Scientist: The target is a RICIN domain-containing protein from Streptomyces. All the structures and every gain or loss we discuss are computed by a structure prediction model, and none is measured in the lab.
Target sequence: MKKRQASLTVRTRIAALALGLGTLVTGLFPGSASASGASASQAGVAAAGTEFVSLGTLRCLDSNGRGDVYTLRCNYGDYQRWEGTASFNSPGLIRNVATGLCLQRPTTDRGPIIADRCRPNYGPQMWKLRTTGSPEAEIYSGSACLDSNAAGSVYALGCNGGNYQKWYRVYRPA
Starting binder, a nanobody numbered straight along its chain: QVQLQESGGGLVQAGGSLRLSCAASGNISDDMTMGWYRQAPGKEREFVAAIRYDGSAHYADSVKGRFTISRDNAKNTVYLQMNSLKPEDTAVYYCASSDTEYWGQGTQVTVSS

The predicted pose of the binder on its target:
């Protein structure tokens, strides 16, 4: 992956000038821990989270600040990383790392998936995983599965066992 | 548009090996994921393997340990090394990419008993 990182990240240094002395002021020698230089590890680095990759399209579950949910080619960024309490053992939230919004099915039995303000224990935001093979899983809420198609749409649909409803998970550390 | 061209299929005896190739061309992104699916007559197309740009790979349980996917990013080509082939591996194998919704034309693999 080349486009996410890069080393093109900006870096800045802040030198404290009130030194009084310092024969050699270079290098911020004394453990001035250049806060900003250290922040280089923050700039451009995506936070930890799980990517969900459609077995039907090989694209990653993605979202944006408006709460649209869709798939795009995997770009290894925070908008394609998800976290939360959904598990194989209990229902829970699936929250986008970049936006803080939670995956939500429609209240009808079919329709587009969105991401919205997280509401713990709100049924349309409570998702559970079910293995269909290692490491792939169905992701479901109520009787509906998270589904996708070749055009990149993501929606709720009754669970059908097809590749568009199977997602493999890739955990990415920060 | 992205075009996918598969090659390398053929007839092989059970226990044998084949190596499939898929070259991608056109408006290709550097971070695309490529993979292989297969479809036997009368069955739905099933996932076989995928490899992401960083080299991480995922396999269907039915092929783990026997098939290896790899890629050459400079050539935008993905390979599927298929070892220990079984008659149930007989299918048309299709290449796929996250950069296109279209499949390649496929390459036939036939494994005889």
């Amino acid at each position: 992956m080349k486009k996410r990182q890069a080393s093109l990240t900006v870096r800045t240094r802040i030198a404290a000038l009130a030194l009084g002395l310092g024969t050699l002021v270079t290098g911020l020698f004394p453990g001035s821990a250049s806060a900003s230089g250290a922040s280089a590890s923050q700039a451009g680095v995506a936070a930890a989270g799980t990517e969900f990759v459609s077995l039907g399209t090989l694209r990653c579950l993605d979202s944006n600040g408006r709460g649209d949910v869709y798939t795009l080619r995997c770009n290894y960024g925070d908008y394609q990383r998800w976290e939360g309490t959904a598990s194989f053992n209990s229902p829970g939230l699936i929250r986008n790392v970049a936006t803080g919004l939670c995956l939500q099915r429609p209240t009808t039995d079919r329709g587009p998936i969105i991401a919205d303000r997280c509401r713990p224990n709100y049924g349309p935001q409570m998702w559970k995983l079910r293995t269909t093979g290692s490491p792939e899983a169905e992701i479901y809420s109520g009787s509906a599965c998270l589904d996708s198609n070749a055009a990149g749409s993501v929606y709720a649909l009754g669970c059908n066992g097809g590749n568009y409803q199977k997602w493999y998970r890739v955990y990415r550390p920060a | 548009q992205v075009q996918l061209q598969e090659s390398g299929g053929g007839l092989v005896q059970a226990g044998g090996s084949l190596r499939l190739s898929c070259a991608a061309s056109g408006n290709i992104s550097d971070d695309m994921t490529m993979g292989w699916y297969r479809q036997a007559p009368g069955k739905e197309r099933e996932f076989v393997a995928a490899i992401r740009y960083d080299g991480s790979a995922h396999y269907a349980d039915s092929v783990k340990g026997r098939f290896t996917i790899s890629r050459d990013n400079a050539k935008n080509t993905v390979y599927l090394q298929m070892n220990s082939l079984k008659p149930e591996d007989t299918a048309v194998y299709y290449c796929a990419s996250s950069d296109t919704e279209y499949w390649g034309q496929g390459t036939q693999v036939t494994v005889s008993s």

Scientist: Trial 1 is R52M + H58T, both in CDR2. How does this double change alter the interaction between binder and target?

Colleague: The interaction is predicted to be greatly enhanced, so both changes carry forward into the baseline. The starting design has no reliable modelled pose, so we can't say what Arg52 or His58 did. In the new model, Met52 lies against the target's Cys74, Tyr76 and Val170, and Thr58 rests on its Tyr168. Swapping a charged side chain for a greasy one probably suits that surface, though the two changes aren't separated.

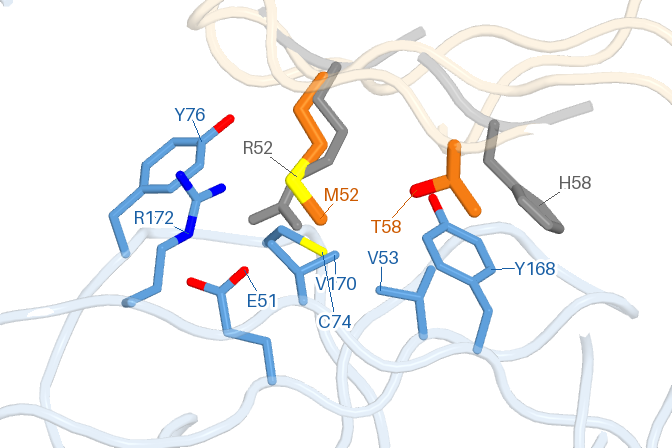
R52M and H58T near target residues Cys74, Tyr76, Tyr168 and Val170, with the old side chains gray, the new ones orange and the target's blue. Throughout, dashed lines are the polar contacts of just the one model drawn; the discussion ignores those that don't recur across predictions.

Scientist: Trial 2 is D31Y + S98H, in CDR1 and CDR3. What is the impact on binding strength?

Colleague: Binding strength is predicted to decrease sharply, and the baseline stays. There, Asp31 forms a salt bridge with the target's Arg73, while Ser98 packs on Leu58 and its backbone hydrogen-bonds to Arg59. The variant has no trustworthy pose. Tyrosine can't replace the lost negative charge beside Arg73, which may be part of the problem, but the histidine could matter too.

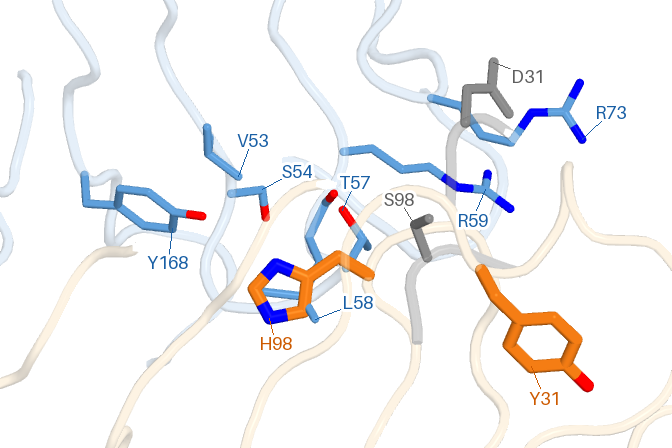
D31Y and S98H laid onto the earlier design's pose, near target residues Leu58, Arg59 and Arg73.

Scientist: Trial 3 is D31Y + D54L, in CDR1 and CDR2. What happens to binding?

Colleague: It likely goes down, by a large margin, so neither change is kept. In the baseline, Asp31 pairs with the target's Arg73, and Asp54 pairs with Arg172 while touching Tyr76. The variant gives no dependable pose. Both changes remove a negative charge facing an arginine, which plausibly costs binding, but the trial can't say which loss weighs more.

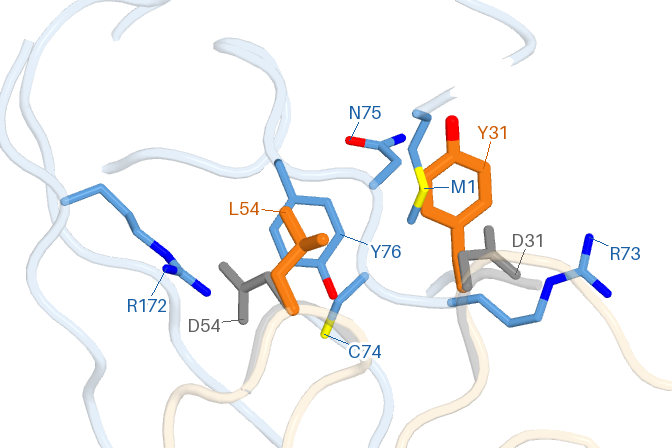
D31Y and D54L laid onto the earlier design's pose, near target residues Arg73, Tyr76 and Arg172.

Scientist: Trial 4 is S29R + T58N, in CDR1 and CDR2. Does it make this a weaker binder of the target?

Colleague: Yes, a much weaker one by prediction, and the baseline is unchanged. Ser29 sits against the target's Arg73, and Thr58 against its Tyr168. No pose of the variant can be relied on. An arginine at 29 would bring positive charge near Arg73, a likely source of repulsion, though T58N may contribute as well.

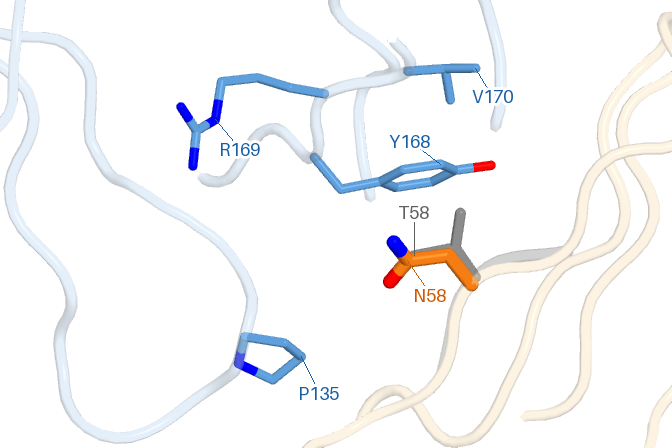
T58N laid onto the earlier design's pose, near target residues Pro135, Tyr168 and Val170.

Scientist: Trial 5 is T58Y alone, in CDR2. Would the binder become a poorer one?

Colleague: No, it is predicted to be about as good as before, so Thr58 stays. Tyr58 keeps the contact with the target's Tyr168 and adds Val53. Elsewhere, Ser97 and Thr100 gain backbone hydrogen bonds to Arg4, and Glu101 reaches Lys3. Against that, Phe47 and Ala50 leave Tyr168, and Asp99 loses a salt bridge with Arg73. The gains and losses may roughly cancel.

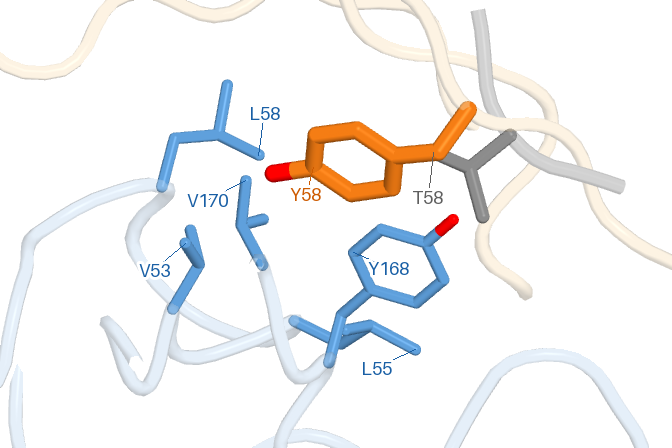
T58Y near target residues Val53, Leu55, Leu58, Tyr168 and Val170.

Scientist: Trial 6 is D30E, in CDR1. How does it alter the interaction?

Colleague: The interaction is predicted to be diminished, and the baseline keeps Asp30. Neither the aspartate nor the longer glutamate, which carries the same charge, has a steady contact with the target. The contacts therefore don't explain the loss.

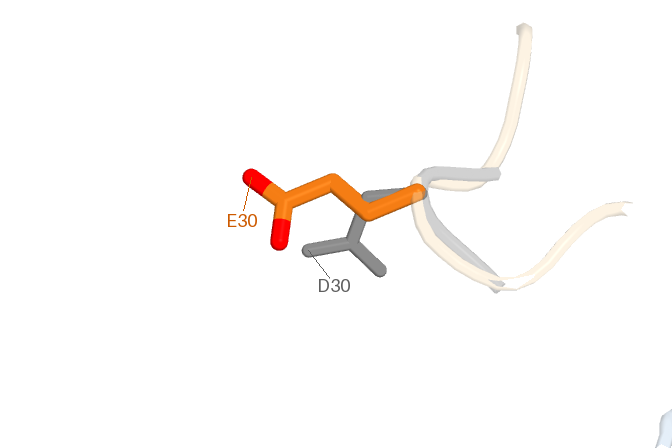
D30E with the old binder laid onto the new pose, where no target residue is close enough to be drawn.

Scientist: Trial 7 is S97T, in CDR3. What is its impact on binding strength?

Colleague: Binding strength is predicted to be unaffected, and Ser97 stays in the baseline. Serine and threonine both only graze the target's Thr57 and Leu58. Asp31 no longer packs on Arg73 in the variant, without visible cost. The two side chains are both small and polar, which probably explains why so little changes.

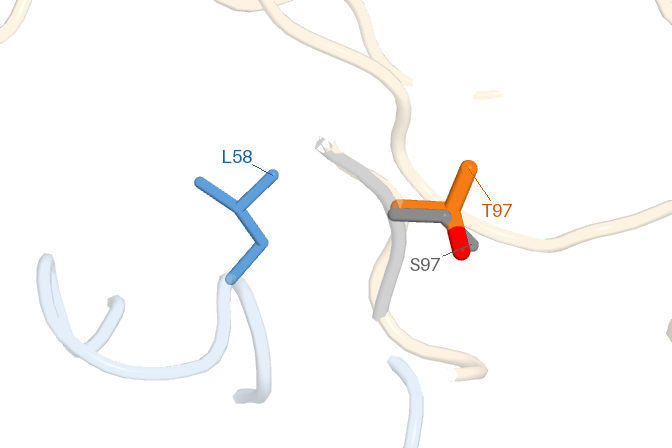
S97T with the old binder laid onto the new pose, near target residue Leu58.

Scientist: Trial 8 is S98Y + D99E, side by side in CDR3. What happens to binding?

Colleague: It likely goes down, and far down, so both changes are dropped. Ser98 packs on the target's Leu58 and bonds through its backbone to Arg59, while Asp99 forms a salt bridge with Arg73. The variant's pose is too uncertain to read. Since D99E keeps the charge, the bulk of a tyrosine at 98 is one possible culprit, but the pair leaves that open.

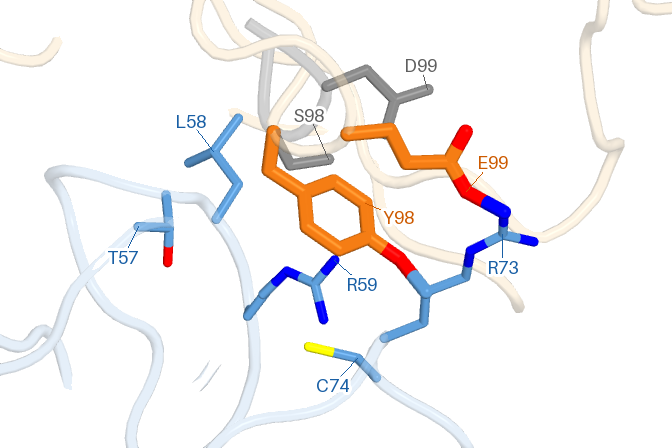
S98Y and D99E near target residues Leu58, Arg59 and Arg73.

Scientist: Trial 9 is S56I + E101P, in CDR2 and CDR3. Does it make this a weaker binder?

Colleague: No, a much stronger one is predicted, and both changes join the baseline. That is not obvious from the contacts. Ser56 gives up a hydrogen bond to the target's Arg172, and Ile56 merely skims Val170 and Arg172. Glu101 packs on Ala150, which Pro101 hardly meets. Asp31, Ala50 and Asp54 also lose packing. Less polar side chains may suit these spots, but the contact list doesn't show why the gain is so large.

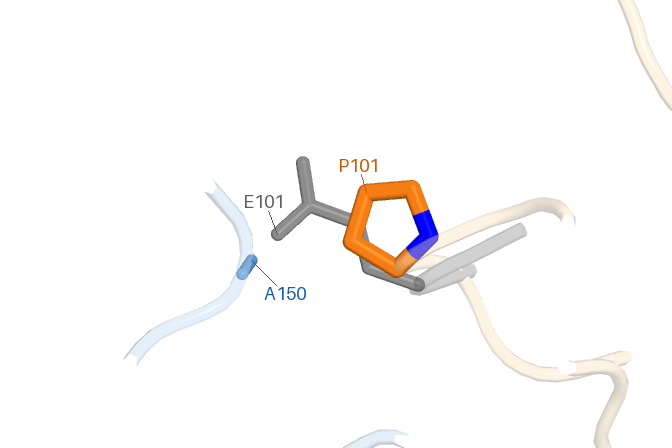
E101P near target residue Ala150.

Scientist: Trial 10 is M52D + S97Y, in CDR2 and CDR3. Would the binder become a poorer one?

Colleague: Yes, a much poorer one by prediction, and the baseline holds. Met52 lies on the target's Cys74, Tyr76 and Val170, while Ser97 lightly meets Thr57 and Leu58. The variant settles into no credible pose. A charged aspartate is a poor substitute for methionine on such a surface, though the bulky Tyr97 may also do harm.

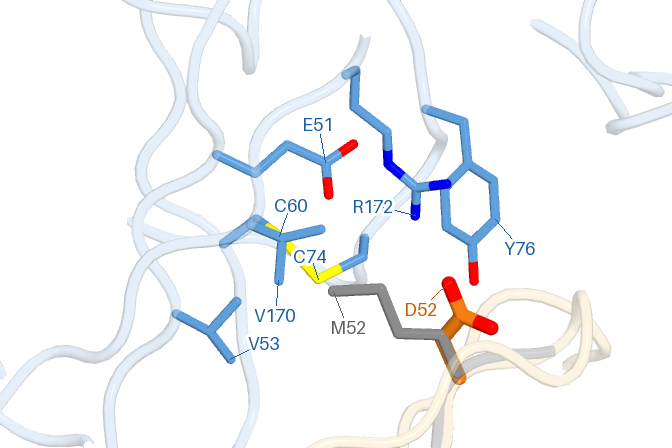
M52D laid onto the earlier design's pose, near target residues Cys74, Tyr76, Val170 and Arg172.

Scientist: Trial 11 is M52R + T58H, which puts the two starting CDR2 residues back. How does it alter the interaction?

Colleague: The interaction is predicted to be strongly diminished, so Met52 and Thr58 remain. Met52 covers the target's Cys74, Tyr76 and Val170, and Thr58 now touches Pro135 as well as Tyr168. With the reversal, the model loses a confident pose. This mirrors trial 1 and again suggests that a charge at 52 fits badly, but the two positions are still coupled.

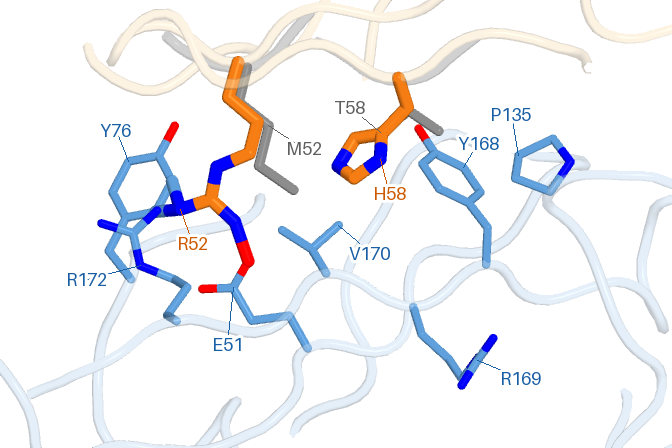
M52R and T58H near target residues Tyr76, Pro135, Tyr168, Val170 and Arg172.

Scientist: Trial 12 is T58W alone, in CDR2. What is its impact on binding strength?

Colleague: Binding strength is predicted to increase, and Trp58 enters the baseline. Threonine packs on the target's Pro135 and Tyr168; tryptophan keeps both and adds Val53. Phe47 gives up its contacts with Pro135 and Tyr168, and Met52 leaves Val170. The large aromatic surface of tryptophan probably more than compensates.

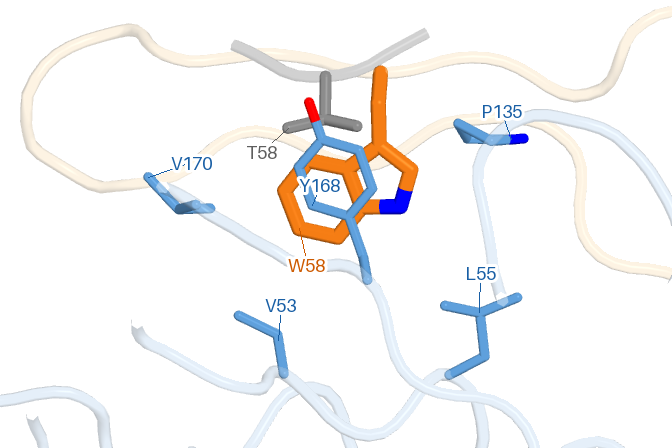
T58W near target residues Val53, Leu55, Pro135, Tyr168 and Val170.

Scientist: Trial 13 is S97D + Y102W, both in CDR3. What happens to binding?

Colleague: It likely goes down, so the baseline stays. There, the backbone of Ser97 hydrogen-bonds to the target's Arg4, and Tyr102 packs on Met1 and Lys3. Asp97 only brushes Thr57 and Leu58, and Trp102 has no lasting contact. Met32 gains packing on Arg73. Losing the hold on the target's first residues may explain the drop, but the two changes can't be told apart.

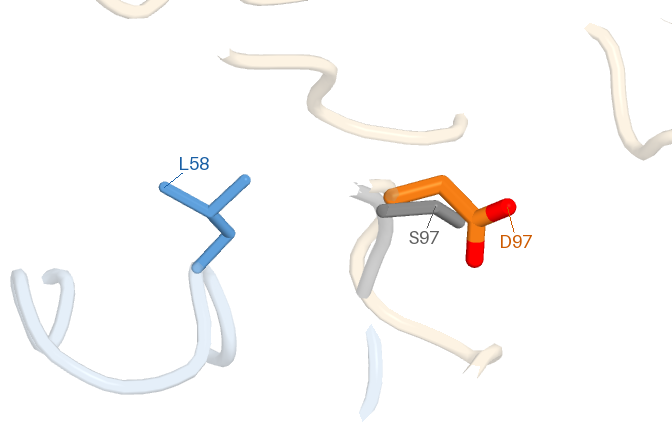
S97D near target residue Leu58.

Scientist: Trial 14 is D54N + S97L, in CDR2 and CDR3. Does it make this a weaker binder?

Colleague: Yes, much weaker by prediction, and neither change is kept. Asp54 forms a salt bridge with the target's Arg172, and the backbone of Ser97 bonds to Arg4. The variant has no pose worth interpreting. Asparagine is close to aspartate in size but uncharged, so the missing charge is a plausible cause, with S97L a possible partner in it.

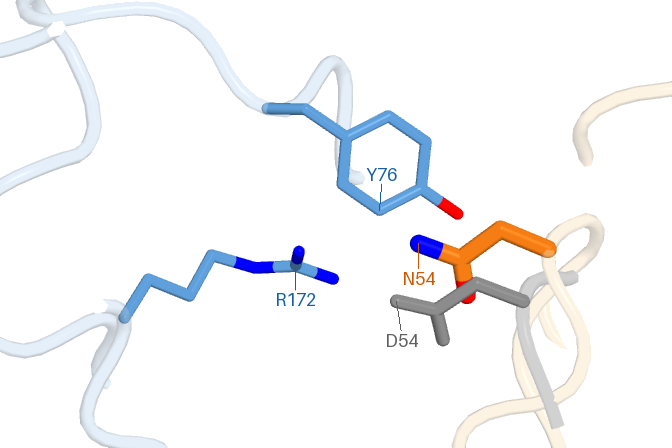
D54N near target residues Tyr76 and Arg172.

Scientist: Trial 15 is T33I + I56S, in CDR1 and CDR2. Would the binder become a poorer one?

Colleague: Yes, a much poorer one is predicted, and the baseline is untouched. Ile33 keeps Thr33's contact with the target's Leu58 and adds Cys74, while Ser56 loses even the light touch Ile56 has on Val170 and Arg172. The whole pose shifts. Ser29 and Asp31 lose their polar bonds to Arg73, Met52 leaves Cys74, and Arg45 gains a backbone hydrogen bond to Asn163. The bulkier residue at 33 may push the binder out of place, though I56S could share the blame.

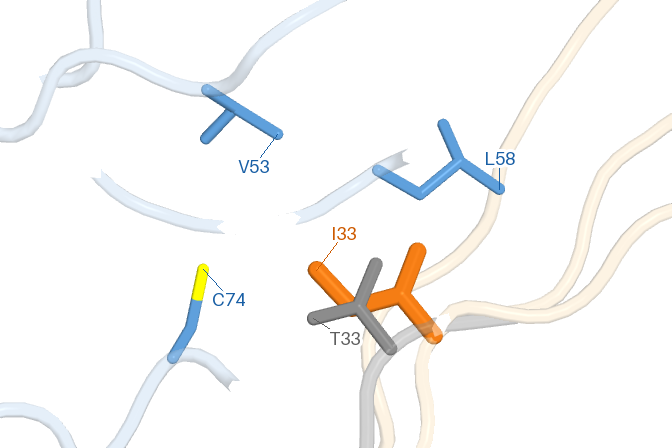
T33I near target residues Val53, Leu58 and Cys74.

Scientist: Trial 16 is G35S, at the end of CDR1. How does it alter the interaction?

Colleague: The interaction is predicted to be strongly diminished, and Gly35 stays. Glycine only just meets the target's Leu58, and the serine variant has no confident pose. Even a small side chain may be too much here.

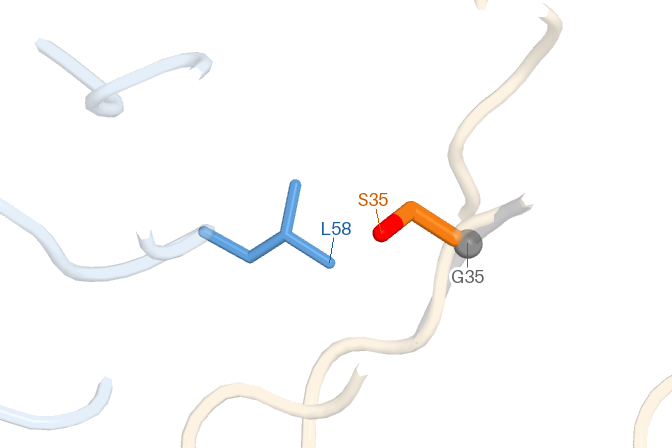
G35S laid onto the earlier design's pose, near target residue Leu58.

Scientist: Which design is best overall?

Colleague: The baseline from trial 12, which carries R52M, S56I, H58W and E101P relative to the start. It is predicted to bind far better than the starting design, with a confident modelled interface.
Final binder sequence: QVQLQESGGGLVQAGGSLRLSCAASGNISDDMTMGWYRQAPGKEREFVAAIMYDGIAWYADSVKGRFTISRDNAKNTVYLQMNSLKPEDTAVYYCASSDTPYWGQGTQVTVSS

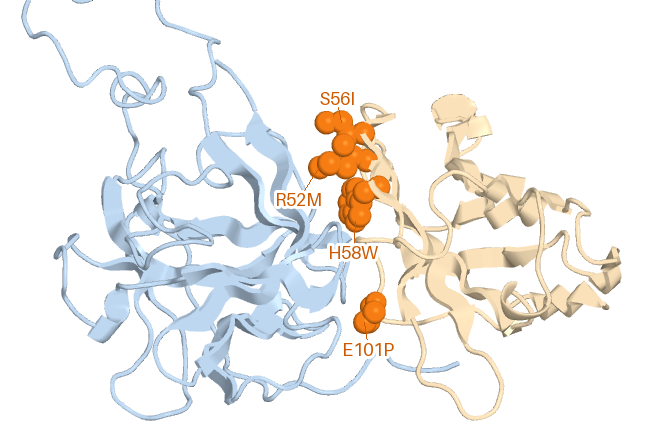
The whole final complex, with the target pale blue, the binder pale orange and the side chains that differ from the start shown as orange spheres.

Scientist: So what does this target want from a binder?

Colleague: The predictions favor a broad aromatic at 58, over the target's Val53, Pro135 and Tyr168. Tryptophan gains there on its own, whereas tyrosine only breaks even in an earlier baseline. At 52 they favor methionine on Cys74 and Tyr76; arginine and aspartate fare badly, though always alongside another change.

They also favor negative charge facing the target's arginines: Asp31 to Arg73 and Asp54 to Arg172. Every trial that removes either charge loses heavily, but each includes a second change. Near Arg73, avoid adding positive charge at 29.

In CDR3, keep 97 and 98 small. S97T is harmless, while larger or charged residues there appear only in losing pairs. The backbones of Ser97, Thr100 and Pro101 bond to the target's Arg4, that of Ser98 bonds to Arg59, and Tyr102 packs on Met1 and Lys3. Ile56 and Pro101 arrive together, so their separate worth is unknown.

Finally, leave Gly35 and Asp30 alone: each loses when changed by itself, and for Asp30 the contacts don't say why.